Side-chain chemistry at a nanobody interface with a bacterial HPt domain-containing protein

A surface that mixes exposed hydrophobic side chains with charged groups and open backbone poses a double problem: a binder must cover the nonpolar atoms without stranding the polar ones away from water. The site considered here, formed by helices and adjoining loops of a bacterial HPt domain-containing protein, was such a surface. Structures and outcomes alike were computed, not measured, with each effect obtained by comparing predicted interfaces.

Target sequence: MTEAYRQELKSYLFSRFNLSDEQMNRMLPELLATLGRYMTNLEEKLKEGDLEQLGRAGHTMKGALLNLGLSQCAEIAYQIEIKGKSGAVDADFTGMVDSMRRLIDNYLE

Starting nanobody (VHH) sequence: QVQLVESGGGLVQAGGSLRLSCAASGFTFKIPIMAWYRQAPGKEREWVAAIESKKGDTKYADSVKGRFTISRDNAKNTVYLQMNSLKPEDTAVYYCYVQSYGRYWGQGTQVTVSA

Co-folded model of the target and the binder:
């Protein structure tokens, strides 16, 4: 993760939750680890081919992304949630999950 | 290796019927979505119909609703398109499409509907 991405997350956590720099340095690794686990679960639900469970994984991901201020990524997670739960057979789930992975890898590496 | 094997295309008179098949093999992951697209000469490829594996939910393009029926056999990983009341404007190359942790296309099968 580049220093620019780290500062983006820290700036949001300070403004939203009033966390000190010391608190953010302790909490941020755990928040990112949780996000990483949720991303892996999202990909596994896609591999399993269960659209309802993929939608539920999207819901969980959305919550974690909003807590980090990643609103653009959270919108993708919301689309996965809504379309997965409704069984939207014309949706590009592979594309949405791939887009999510590419975006969050900027923060997880 | 992943294969999509299409069959059932041909020449038919307007008002006639055809049934397309696409057998999917070599996939490591489950196939939640199978679909048909088509491309007429000089036009862009367009979506026709799709079917979901678990609930069997279907969706159709407006131009084919009531005339075409998509179905699948999950045990064989095979999708079908029953095309009834065919019109000359249905003339196109029909492509099988699969989502399975990736996007996959068949080679296409020609459908020609004569007036």
């Amino acid at each position: 993760m580049t220093e620019a991405y780290r500062q983006e997350l820290k700036s949001y956590l300070f403004s939203r939750f009033n966390l000190s720099d010391e608190q953010m340095n302790r909490m941020l690794p755990e928040l990112l680890a949780t996000l990483g686990r949720y991303m892996t679960n999202l990909e596994e639900k896609l591999k399993e081919g269960d659209l309802e469970q993929l939608g539920r994984a999207g819901h969980t991901m959305k919550g974690a992304l909003l807590n980090l201020g990643l609103s653009q990524c959270a919108e993708i997670a919301y689309q996965i949630e809504i379309k997965g739960k409704s069984g939207a057979v014309d949706a590009d789930f592979t594309g949405m999950v791939d887009s999510m992975r590419r975006l969050i890898d900027n923060y997880l590496e | 290796q992943v294969q999509l094997v299409e069959s059932g295309g041909g020449l038919v008179q307007a008002g006639g019927s055809l049934r397309l098949s696409c057998a999917a093999s070599g996939f490591t992951f489950k196939i939640p979505i199978m679909a048909w697209y088509r491309q007429a000469p000089g036009k862009e490829r367009e979506w026709v119909a799709a079917i979901e594996s678990k609930k069997g939910d279907t969706k159709y393009a407006d131009s084919v609703k009531g005339r075409f029926t998509i179905s699948r056999d999950n045990a064989k990983n095979t999708v079908y398109l029953q095309m009834n009341s065919l019109k000359p404007e249905d003339t196109a190359v029909y492509y099988c499409y699969v989502q399975s942790y990736g996007r996959y296309w068949g080679q296409g099968t020609q459908v020609t509907v004569s007036a």

Numbering was sequential along each chain, with no antibody scheme. In the starting model, CDR1 lay against target K47, E48, G49 and L51 and reached V89 and F93. CDR2 met target D50, L51, V89 and D90, while CDR3 contacted L46, K47 and the stretch from A91 to T94. Each variant was made from the best design so far, called the parent, and all mutations were in the binder.

Q99W+G102W changed two CDR3 residues: Q99, which hydrogen-bonded to the backbone of target A91 and F93, and G102, whose backbone bonded to target T94. The variant was predicted to bind worse and was dropped. It could not be placed reliably on the target. Loss of the glutamine amide or crowding by the indoles may have been responsible, but the two mutations were not separated.

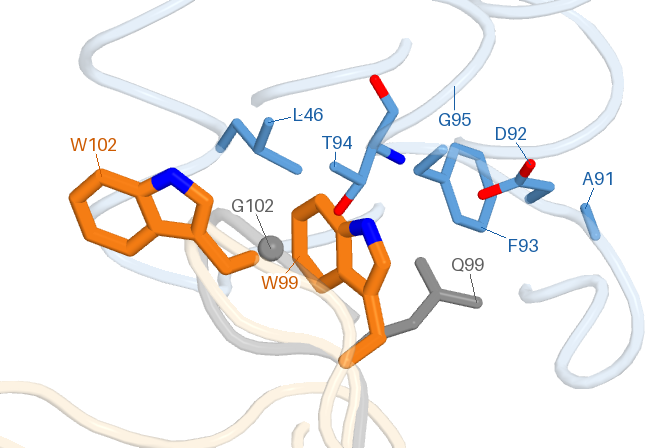
Q99W+G102W laid onto the parent pose near target L46 and A91 to G95, with old side chains gray, new ones orange and target residues blue. Throughout, dashed lines are the polar contacts of just the one model drawn; only those that persist from model to model count as bonds in the text.

F29Y+Y101F added a hydroxyl to the CDR1 ring resting on target K47 and removed one from the CDR3 ring resting on L46 and K47. Predicted affinity rose sharply, and this variant became the parent. Y29 stayed on K47, F101 additionally reached target E43, and binder Q99 gained hydrogen bonds to target T94. The rings may have settled better around the lysine's aliphatic stem, although this comparison could not credit either mutation alone.

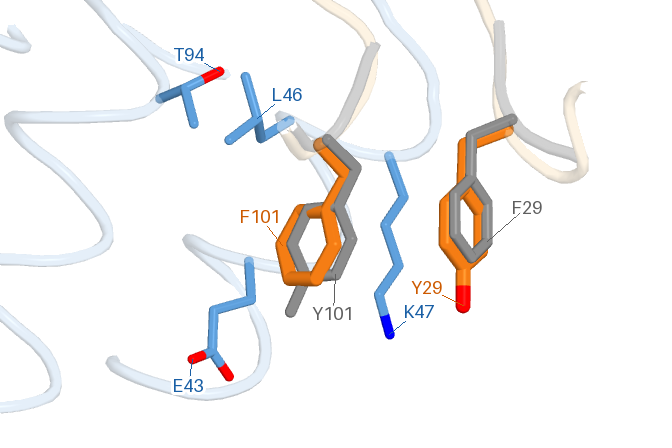
F29Y+Y101F with target E43, L46, K47 and T94.

T28K introduced a positive charge at a CDR1 position with no persistent target contact. The prediction was essentially unchanged, and the parent was kept. The lysine also found no partner, consistent with a position outside the interface, though a contact between framework W47 and target D90 reappeared.

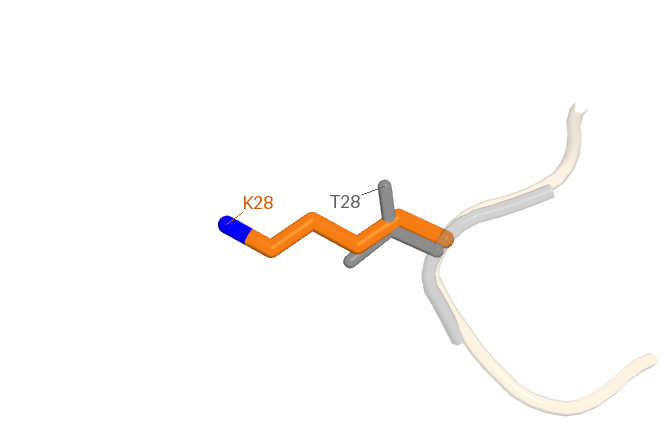
T28K, with no target residue near enough to be drawn.

I33V+R103I shortened the CDR1 side chain lying on target L51, V89 and F93 and replaced the CDR3 arginine that paired with target D92 and touched T94. The modelled interface deteriorated severely, and both mutations were discarded. No dependable binding geometry emerged. Thinner hydrophobic packing and loss of the salt bridge were both plausible causes.

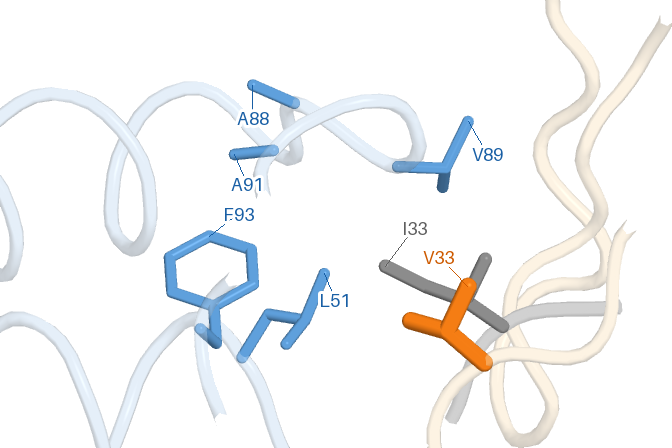
I33V with target L51, A88, V89, A91 and F93.

Y29W enlarged the aromatic residue that lay against target K47. This single mutation was computed to be strongly unfavorable, so Y29 was retained. The model no longer settled on a bound arrangement, suggesting that a position able to hold a six-membered ring was poorly suited to the broader indole.

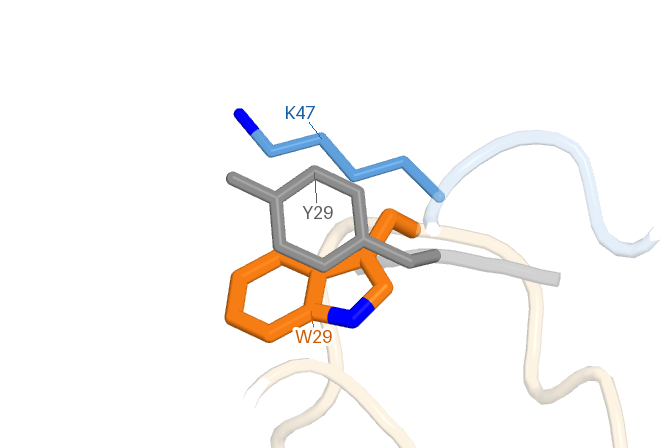
Y29W beside target K47.

In P32I+E52P, the residues replaced were binder P32, which touched target G49 and L51, and binder E52 in CDR2, which touched L51 and V89. The variant came out behind in the prediction and was set aside. I32 contacted target L46 and L51, and P52 kept only V89. Binder I33 lost L51, and binder K54 exchanged its salt bridge to target D50 for contacts with E48 and G49. These shifts suggested a less favorable seating of the two loops.

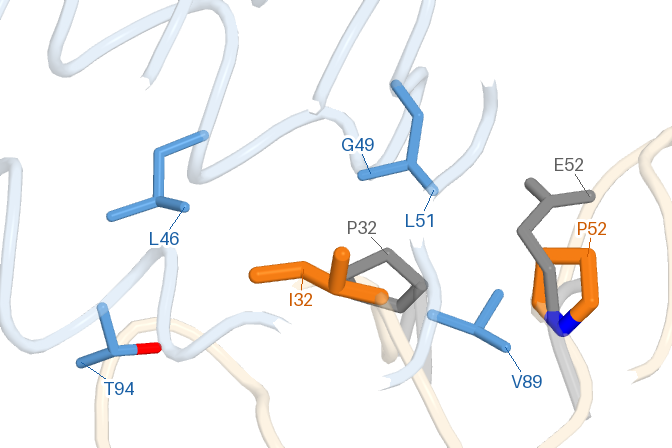
P32I+E52P with target L46, G49, L51, V89 and T94.

G102Y placed an aromatic side chain on the CDR3 glycine whose backbone bonded to target T94. Predicted affinity rose, and the mutation was carried forward. The tyrosine itself only grazed T94, but the backbone of binder S100 now bonded to that residue, while Q99 gained packing against target D92 and gave up one of its bonds to T94. The benefit therefore seemed to come from an adjustment of the loop more than from burial of the ring.

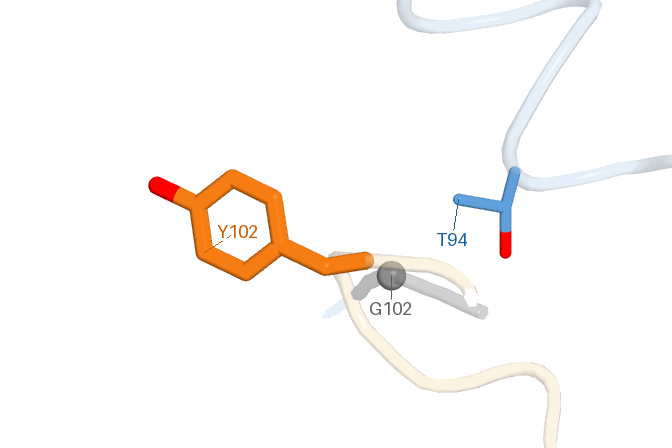
G102Y beside target T94.

E52F exchanged the binder glutamate lying across target L51 and V89 for a hydrophobic ring. The variant was predicted to bind far worse and was not retained. Its position on the target was too uncertain for contacts to be assigned. Although both neighbors were nonpolar, the space beside them may have been too tight for a rigid phenyl group.

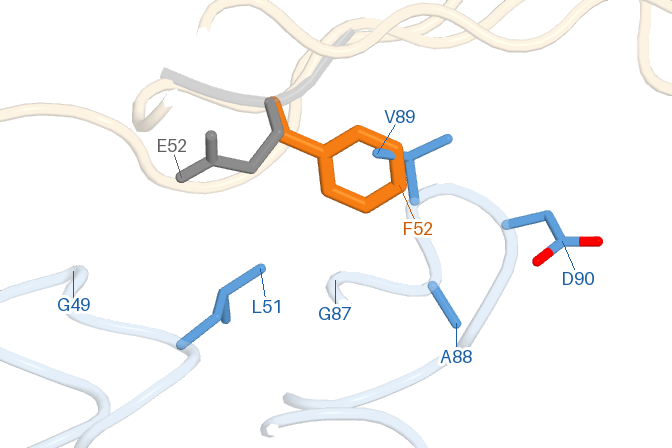
E52F laid onto the parent pose near target G49, L51 and G87 to D90.

P32D+T58W put a carboxylate in place of the proline on target G49 and L51, and an indole in place of a CDR2 threonine that only brushed V89. Predicted affinity fell steeply, leaving the parent in place. No reliable complex was obtained. An aspartate would be expected to sit poorly between a leucine and the acidic target D50, but a contribution from W58 could not be excluded.

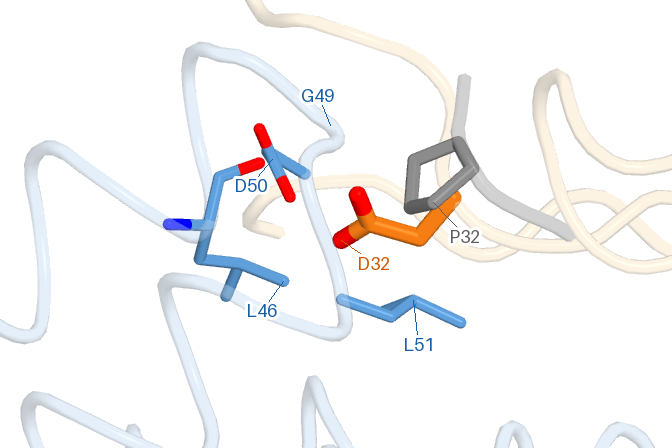
P32D laid onto the parent pose near target L46, G49, D50 and L51.

P32L+R103K replaced the same proline with leucine and substituted lysine for the arginine on target D92 and T94. This variant came out ahead in the prediction and became the parent. L32 kept G49 and L51 and added target D50 and F93, while K103 preserved the D92 salt bridge. Binder K55 gained a salt bridge to target E52, and binder I33 lost its contact with L51. The leucine's longer reach into the hydrophobic patch was a likely explanation, though its effect was not isolated.

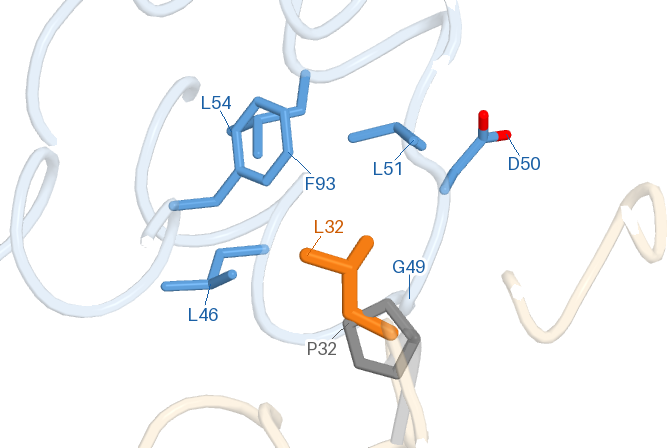
P32L with target L46, G49, D50, L51, L54 and F93.

I31R+L32I altered adjacent CDR1 residues, of which I31 scarcely met target G49 and L32 covered G49, D50, L51 and F93. The pair was computed to be highly unfavorable and was dropped. The model gave no trustworthy placement. Branching closer to the backbone may have spoiled the fit at position 32, or the arginine may have disturbed the loop.

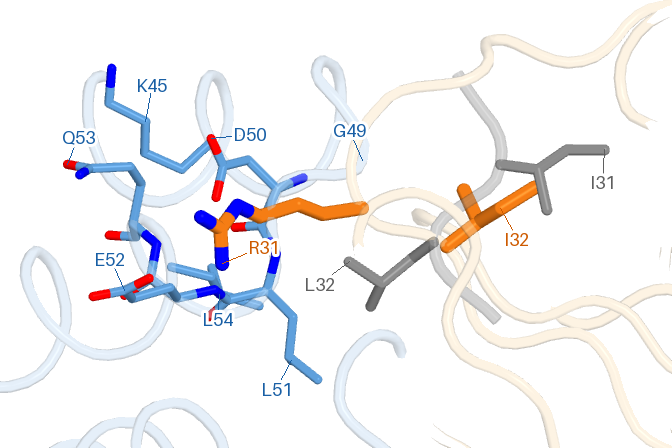
I31R+L32I laid onto the parent pose near target K45 and G49 to L54.

I33D+Y102T made the residue on target V89 and F93 acidic and shrank the one at the edge of T94. The variant fell far behind in the prediction, and the parent stood. No well-defined complex remained. Pressing a carboxylate against nonpolar side chains carries a desolvation cost, which was a probable cause, although removing Y102 may also have undone its earlier benefit.

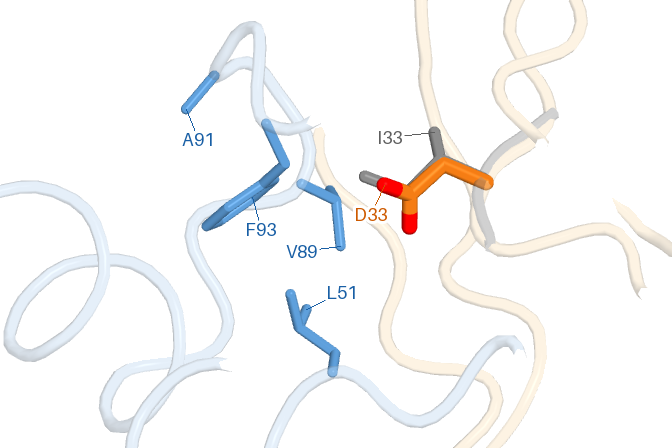
I33D laid onto the parent pose near target L51, V89, A91 and F93.

Y29L substituted an aliphatic side chain for the ring on target K47. Predicted affinity fell markedly, and the tyrosine was kept. Leucine still lay against K47, and binder Q99 even regained a hydrogen bond to target T94, so the contacts did not explain the loss. A flat ring of the right size may offer lysine a better surface or a cation–π interaction.

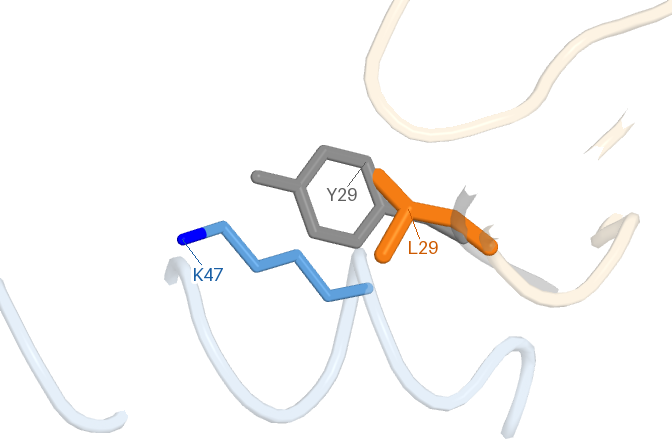
Y29L beside target K47.

E52S+F101Y trimmed the binder glutamate on target L51 and V89 and restored the hydroxyl to the ring on E43, L46 and K47. The variant was level with the parent in the prediction and was not adopted. Y101 made the same contacts as F101, and S52 only skimmed its neighbors. Binder D57 reached target G87, while K55 lost its bridge to target E52. Unless the two effects cancelled, the hydroxyl at 101 mattered little, pointing tentatively to F29Y as the source of the earlier gain.

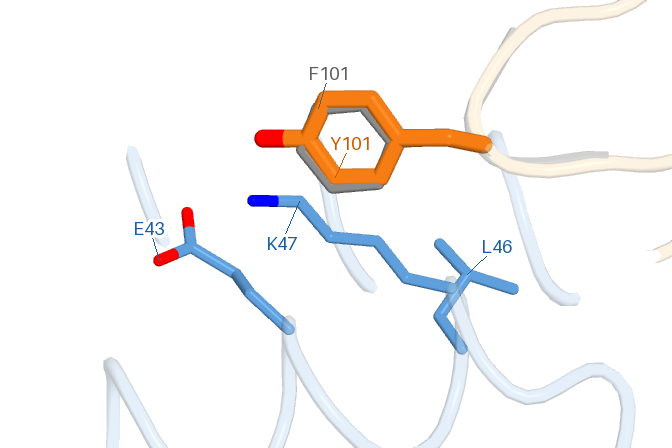
F101Y with target E43, L46 and K47.

L32N+K59R placed an amide at the position covering target G49, D50, L51 and F93 and exchanged the CDR2 lysine paired with D90 for arginine. The modelled interface deteriorated greatly, and neither mutation was kept. R59 maintained the salt bridge, whereas N32 bonded to the backbone of target L46 and retained only L51 among the leucine's partners. The new hydrogen bond probably failed to repay the lost packing, though the arginine may have shared in the cost.

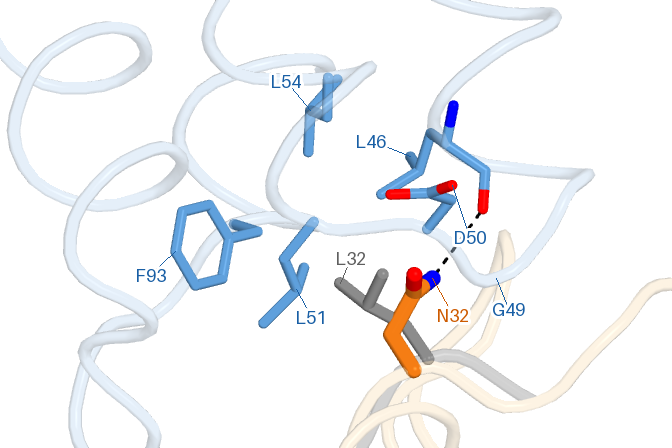
L32N with target L46, G49, D50, L51, L54 and F93.

I31L+S100W changed a residue in marginal contact with target G49 and the CDR3 serine whose backbone bonded to T94. The variant was predicted to bind much worse and was discarded. L31 remained peripheral. W100 kept the T94 bond, lay against target K47 and bonded to its backbone, but binder Y29 lost K47, and K30 lost both its backbone bond to K47 and its contact with E48. The indole appeared to have gained its contacts by displacing CDR1.

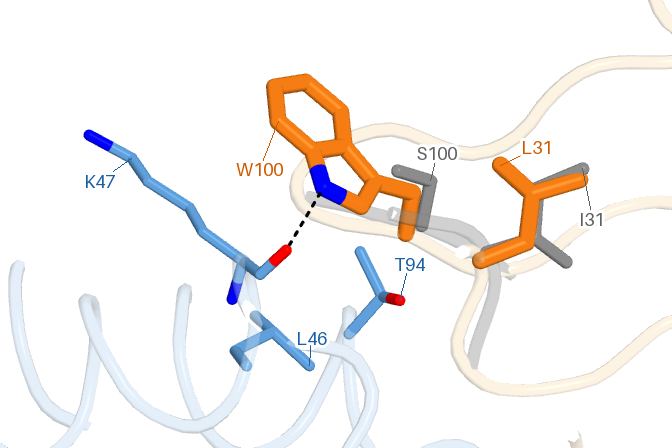
I31L+S100W with target L46, K47 and T94.

T58S removed a methyl group from the CDR2 residue at the fringe of target V89. Predicted affinity held about steady, and the parent was retained. Serine made the same glancing contact, implying that the methyl contributed little.

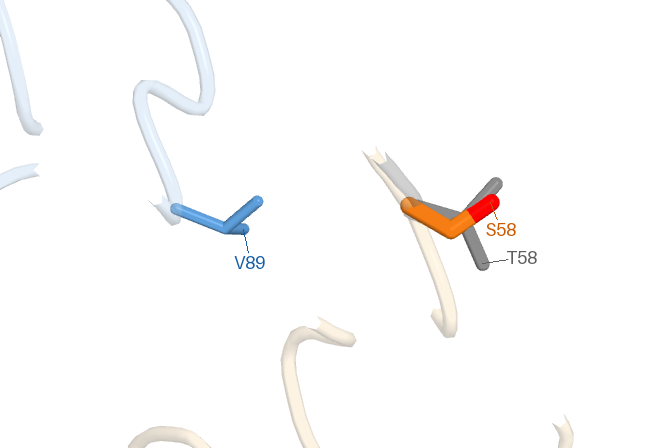
T58S beside target V89.

The best design overall carried F29Y+P32L+Y101F+G102Y+R103K. Its interface was modelled with confidence, and it was predicted to bind far better than the starting nanobody.

Final sequence: QVQLVESGGGLVQAGGSLRLSCAASGFTYKILIMAWYRQAPGKEREWVAAIESKKGDTKYADSVKGRFTISRDNAKNTVYLQMNSLKPEDTAVYYCYVQSFYKYWGQGTQVTVSA

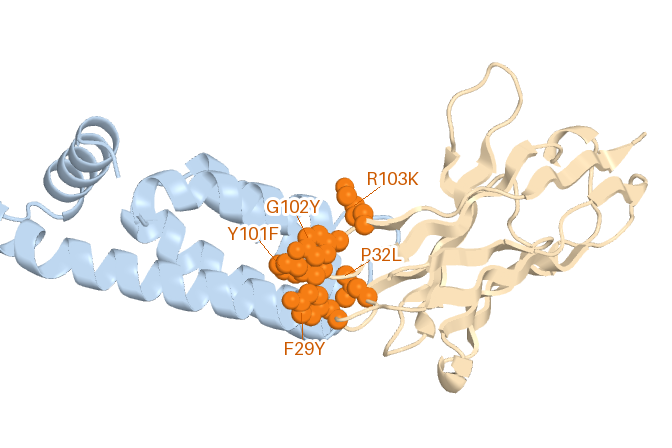
The whole final complex, with the target pale blue, the binder pale orange and side chains that differ from the start as orange spheres.

Taken together, the predictions favored a binder with single aromatic rings around target K47: tyrosine at 29 and phenylalanine or tyrosine at 101, with the K30 backbone bond left intact. They favored leucine at 32 and isoleucine at 33 over the hydrophobic patch of target L51, V89 and F93. Along target A91 to T94, the preferred CDR3 offered hydrogen bonds from the Q99 amide and the S100 backbone, with tyrosine rather than glycine at 102. Lysines at binder positions 54, 55, 59 and 103 matched target D50, E52, D90 and D92, respectively, while positions 28 and 58 tolerated lysine and serine.

The clearest choices to avoid, each computed to be unfavorable on its own, were tryptophan or leucine at 29 and phenylalanine at binder position 52. Paired mutations argued less directly against polar or β-branched residues at 32, a smaller or charged residue at 33, tryptophan at 99 or 100, and loss of the positive charge at 103.